Researcher: The target is a DUF2922 domain-containing protein from Lactobacillus.

Target sequence: MAETTKALKLTFTNSEGKKSSLTLSKVAKDLTPEIIGQAMEKISQANVFNKEGKDLYISPQGAVYIERTVTDAYTNPEAKDDKQD

Starting binder: MSQKIKEIFEAILEKFEEKNLSSAERERLLRMFVSFFVLFELNEDEETKRKIEEGLAELLGKDFESPEELYEEMERVFAKAAGMKIEDEDDED

The two are predicted to dock like this:
């Protein structure tokens, strides 16, 4: 298992004055900060995401990419592989 | 491709027009379309976009009583196809 994933996490201020985030796992790799910022502004202006009476995405705060790489560090040499397709 | 998703949204809107939505419900529906369209365009992977379009097109075969029911299904489509994850409050002290 040697796989790298890259997700985009958009963080907003919610209606309780705290943070709420929206993460996309299959995002384009060449988005610019301008494109991301404009998307977050549109999401906030539409303001349709609500959960338990809380408006989640009132105001954009920022966005980060989260990269995760899984690399084998150890495999027990006595372990037998089950067939995994 | 963006043209196909807009056609799907228009078809959904037509189905809701037959249900005599209130003005507030109609406005919420239109704002939902804007938000999900923005999320759709952030995915540049053509396969992901196709899966989203297929999932949304399947919603045309369902009968929804309110925009809230549609919202739940659209969120599920994006979660499955695009790996969208909505995280509630993240309080890092």
């Amino acid at each position: 298992m040697a796989e790298t994933t890259k997700a985009l996490k958009l963080t907003f201020t919610n209606s309780e004055g705290k943070k709420s985030s929206l993460t996309l796992s299959k995002v384009a790799k060449d988005l610019t900060p301008e494109i991301i910022g404009q998307a977050m502004e549109k999401i906030s202006q539409a303001n349709v995401f609500n959960k338990e009476g809380k408006d989640l995405y009132i105001s954009p705060q920022g966005a980060v990419y989260i990269e995760r790489t899984v690399t084998d560090a150890y495999t027990n040499p006595e372990a037998k592989d089950d067939k995994q397709d | 491709m963006s043209q196909k998703i807009k056609e799907i949204f228009e078809a959904i809107l037509e189905k809701f027009e037959e249900k005599n939505l209130s003005s507030a419900e109609r406005e919420r529906l239109l704002r939902m379309f804007v938000s999900f369209f923005v999320l759709f365009e952030l995915n540049e992977d053509e396969e992901t976009k196709r899966k989203i379009e297929e999932g949304l097109a399947e919603l045309l075969g369902k009968d929804f009583e309110s925009p809230e029911e549609l919202y739940e299904e659209m969120e599920r489509v994006f979660a499955k196809a695009a790996g969208m994850k909505i995280e509630d409050e993240d309080d890092e002290d």

All structures and binding effects here are computed rather than measured.

The first trial pairs binder mutations L39E and E89T. L39 rests against the target's L22, I43 and F49, and E89 against its K18. Would the pair be a gain or a loss for binding?

Modeller: A predicted loss, so the starting binder remains the incumbent. No reliable bound arrangement emerges. Putting a charge among hydrophobic side chains is the likelier cause, though the two mutations aren't separated.

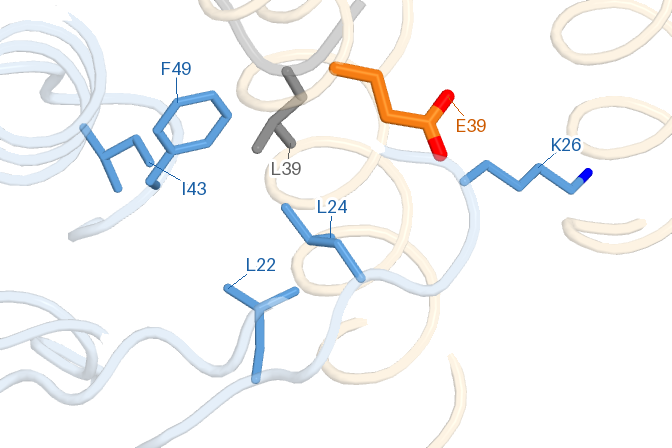
L39E near target L22, L24, K26, I43 and F49, with the old side chain gray, the new one orange and target residues blue. Only one of the repeated predictions is pictured each time, with dashes for its possible hydrogen bonds; some don't hold up in repeat predictions, and the text doesn't count them.

Researcher: Binder R28 hydrogen-bonds to the backbone of target V48. I'm worried R28F might wreck binding. Should I be?

Modeller: No, it is predicted to enhance binding, and R28F enters the incumbent. The phenylalanine lies against V48, while binder M32 loses that contact and contacts shift around binder L42 and E44. Covering the valine with a nonpolar ring is probably worth more than the hydrogen bond.

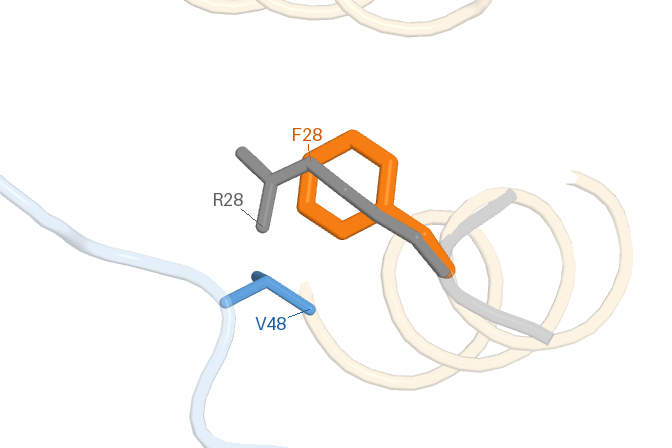
R28F beside target V48.

Researcher: Binder R31 touches target A46 and hydrogen-bonds to its backbone. Would one anticipate R31A binding less well than the incumbent?

Modeller: Yes, weaker binding is anticipated. Alanine still touches A46 but has no side-chain donor for the hydrogen bond, which may explain the decline.

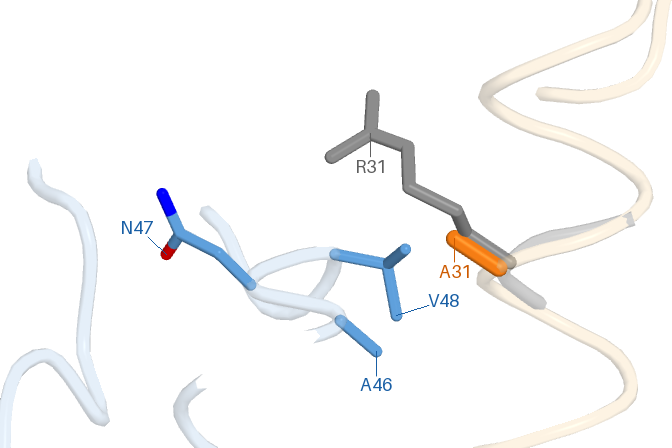
R31A with target A46, N47 and V48.

Researcher: T48, in the binder's third helix, only grazes target K26. Is binding lower or higher after T48Y?

Modeller: Lower, by prediction. Tyrosine does settle against K26, but binder L39 loses target F49, and binder E44 loses target K29 and L31. The bulky ring may nudge the binder out of a better fit.

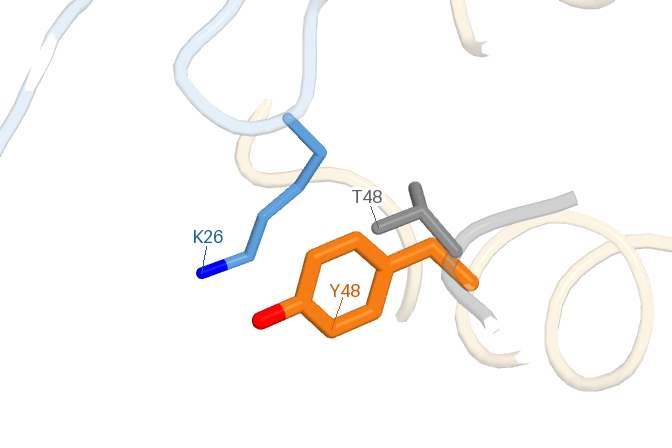
T48Y beside target K26.

Researcher: G83, in the loop before the binder's strand, makes a backbone hydrogen bond to target S25. Is G83S an upgrade?

Modeller: No, a predicted downgrade. The hydrogen bond survives, so the contacts don't explain it. Perhaps this turn needs backbone angles that glycine adopts most easily.

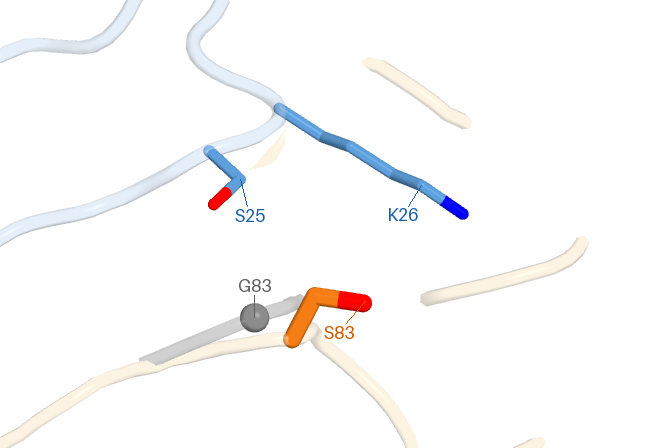
G83S with target S25 and K26.

Researcher: Binder L42 nestles against target L24, L31 and A39, while binder D88 forms a salt bridge with target K54 and a hydrogen bond with S20. Would L42P with D88T be a gain or a loss?

Modeller: A large predicted loss, with no dependable placement on the target. Proline could distort the second helix while removing leucine's hydrophobic reach, but D88T may contribute too.

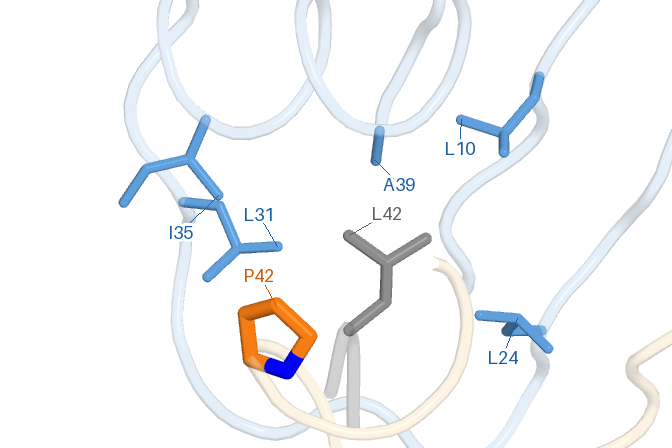
L42P laid onto the earlier design's pose, with target L10, L24, L31, I35 and A39.

Researcher: Y71, in the binder's fourth helix, leans on target F49. Should I worry that Y71F might spoil binding?

Modeller: No, binding is expected to improve, and Y71F joins the incumbent. The ring now contacts target V48 as well as F49. Shedding the hydroxyl plausibly suits this oily patch.

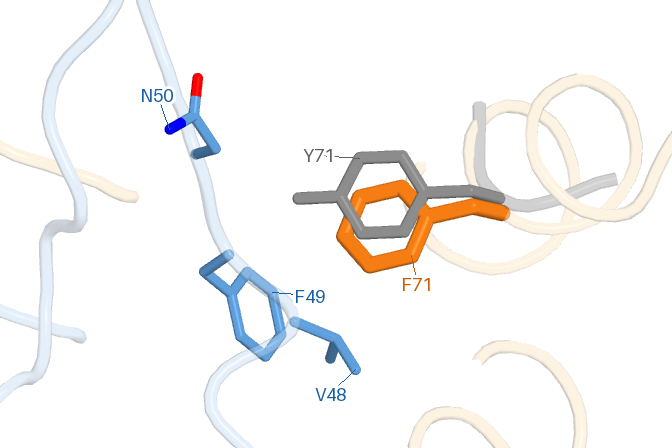
Y71F with target V48, F49 and N50.

Researcher: Binder S35 just brushes target I43, A46, V48 and F49. Would one anticipate weaker binding from S35G?

Modeller: Yes, much weaker binding is anticipated. Glycine keeps only faint contact with A46 and F49, and binder I86 loses F49. Glycine may loosen the second helix and leave a gap, so even a lightly touching residue can matter.

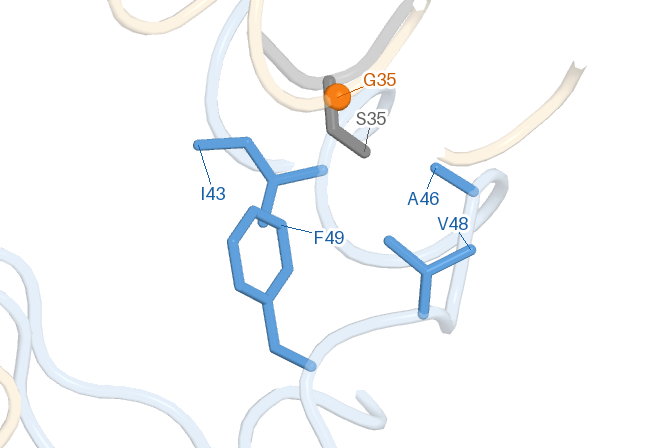
S35G with target I43, A46, V48 and F49.

Researcher: The next trial combines L42Y, at the leucine facing target L24, L31 and A39, with A82D, where the binder's backbone hydrogen-bonds to that of target S25. Is binding lower or higher?

Modeller: Far lower in the prediction, which finds no convincing complex. Tyrosine may be too bulky for that site, or aspartate may upset the approach to the binder's strand. Neither can be blamed alone.

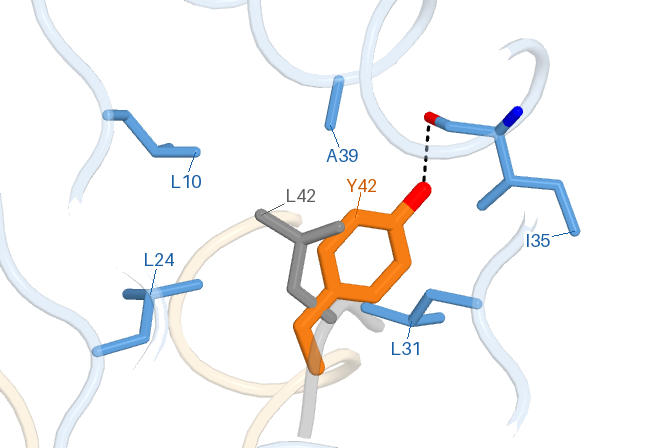
L42Y with target L10, L24, L31, I35 and A39.

Researcher: Binder F36 contacts target F49, and binder K85 pairs with target T23 through their backbones. Is F36M with K85Q an upgrade?

Modeller: No, a computed downgrade. Q85 preserves the pairing, whereas M36 has no stable contact with the target. That points toward the missing aromatic ring, without isolating it.

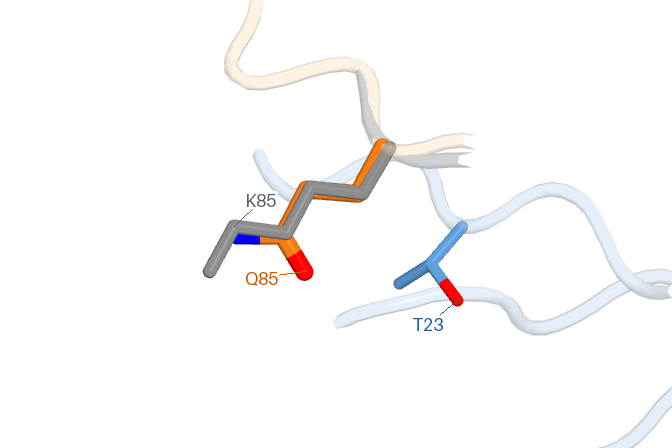
K85Q beside target T23.

Researcher: In the binder's second helix, V38 meets target A39, K42 and I43, and L39 meets target L22, I43 and F49. Would V38A with L39I be a gain or a loss?

Modeller: A predicted gain, and both enter the incumbent. A38 gives up I43, while I39 keeps leucine's partners and adds target L24. Binder L42 also reaches target I36. A smaller side chain beside a differently branched one may seat the helix more snugly, but the credit belongs to the pair.

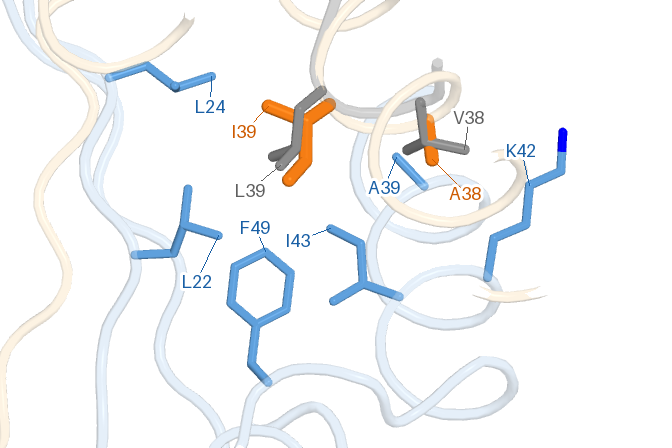
L39I and V38A with target L22, L24, A39, K42, I43 and F49.

Researcher: Binder A81, in the fourth helix, hardly reaches target K26. I'm worried A81G might damage binding. Should I be?

Modeller: No, it seems to leave predicted binding alone, and the incumbent stands. Glycine has the same marginal contact, suggesting that the methyl group contributes little.

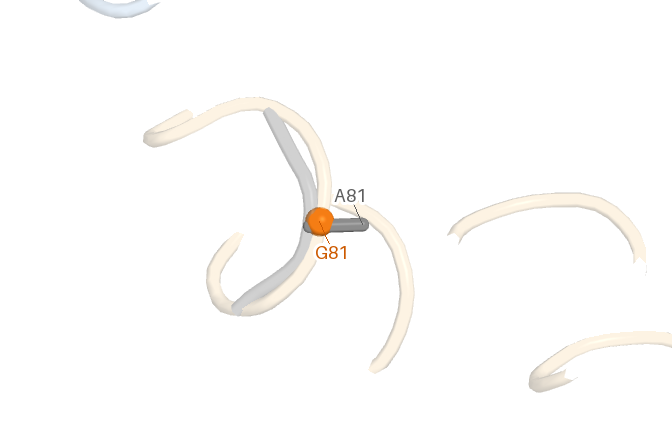
A81G, with no target residue close enough to draw.

Researcher: D88, on the binder's strand, touches target K54 and forms a salt bridge with it. Would one anticipate D88G binding less well?

Modeller: No, comparable binding is anticipated, so D88 stays. The glycine backbone hydrogen-bonds to target N14 and S20. Binder E89 loses its bonds to target K9 and K19, while binder D90 takes over the K9 salt bridge. This tail seems able to trade one set of polar contacts for another.

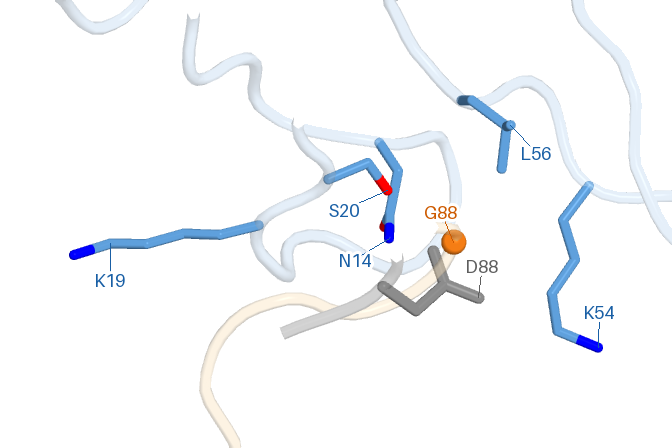
D88G with target N14, K19, S20, K54 and L56.

Researcher: Now D88G, again removing the bridge to target K54, comes with L60A, at a third-helix position with no lasting target contact. Is binding lower or higher?

Modeller: Neither; it is computed to be essentially the same, and neither mutation is kept. A60 stays clear of the target, and G88 only skims target K19, S20 and L56. Its earlier hydrogen bonds don't recur, so those look dispensable too.

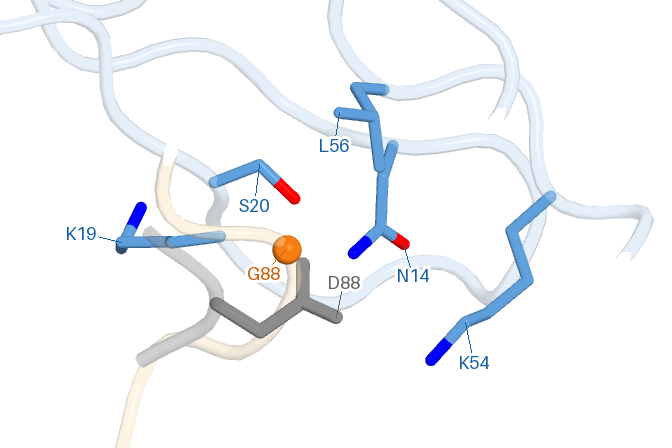
D88G with target N14, K19, S20, K54 and L56.

Researcher: Binder E54, also in the third helix, makes no consistent contact with the target. Is E54R an upgrade?

Modeller: No, a predicted downgrade. Arginine finds no steady partner on the target either, yet binder G83 loses its hydrogen bond to target S25. The charge reversal may act indirectly, but the contacts don't show how.

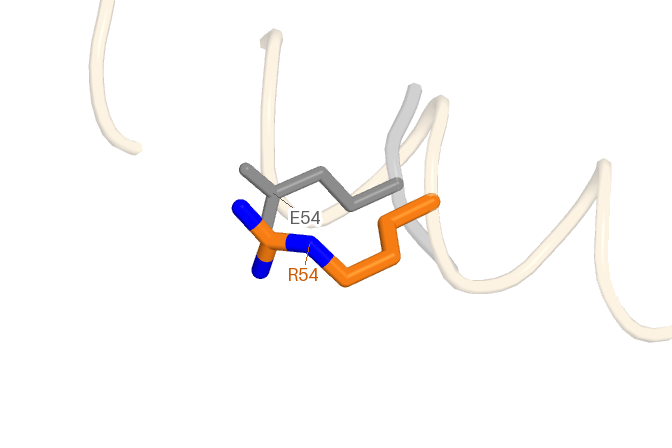
E54R, with no target residue near enough to draw.

Researcher: Binder V34, in the second helix, lightly touches target K42 and A46. Would V34I be a gain or a loss?

Modeller: Neither one, by prediction, so V34 remains. Isoleucine touches the same residues just as lightly, suggesting that its extra carbon finds little to fill.

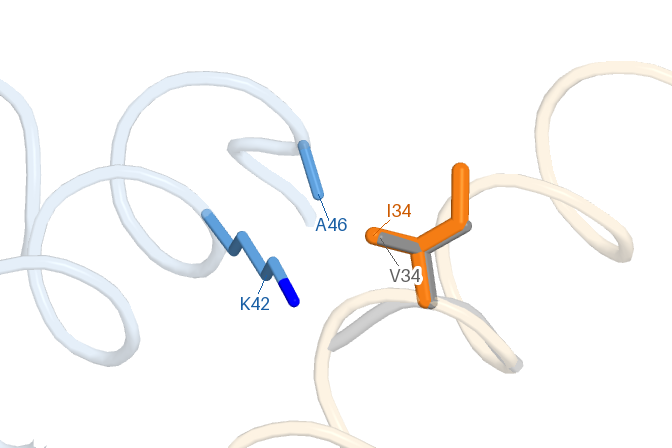
V34I with target K42 and A46.

Researcher: Which design is best overall?

Modeller: The one carrying R28F, V38A, L39I and Y71F. It is predicted to bind far better than the starting binder, with a confidently modelled interface.

Final binder: MSQKIKEIFEAILEKFEEKNLSSAEREFLLRMFVSFFAIFELNEDEETKRKIEEGLAELLGKDFESPEELFEEMERVFAKAAGMKIEDEDDED

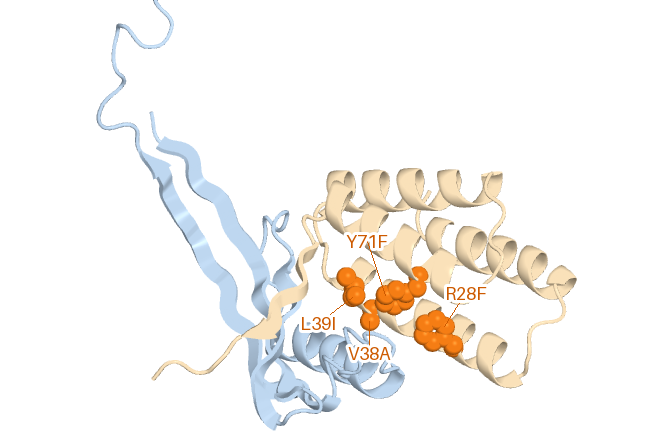
The whole final complex, with the target pale blue, the binder pale orange and side chains that differ from the start as orange spheres.

Researcher: What does this target want from a binder?

Modeller: The predictions favor hydrophobic coverage alongside a paired strand. Target V48 and F49 suit phenylalanines at binder positions 28, 36 and 71, supported by binder I86. The surface spanning target L22, L24, L31, I36, A39 and I43 suits aliphatic side chains: binder I39, L42 and M84, with a small A38 alongside. Binder R31 and S35 are worth keeping opposite target A46.

Binder residues 82 to 89 follow the target's K19 to K26 stretch through backbone hydrogen bonds, with glycine preferred over serine at 83. The salt bridge from binder D88 appears optional.

The predictions argue against glycine at binder position 35, tyrosine at 48 and arginine at 54. Less certainly, since these come paired with other mutations, they discourage a charge at 39, proline or tyrosine at 42, aspartate at 82 and losing the ring at 36.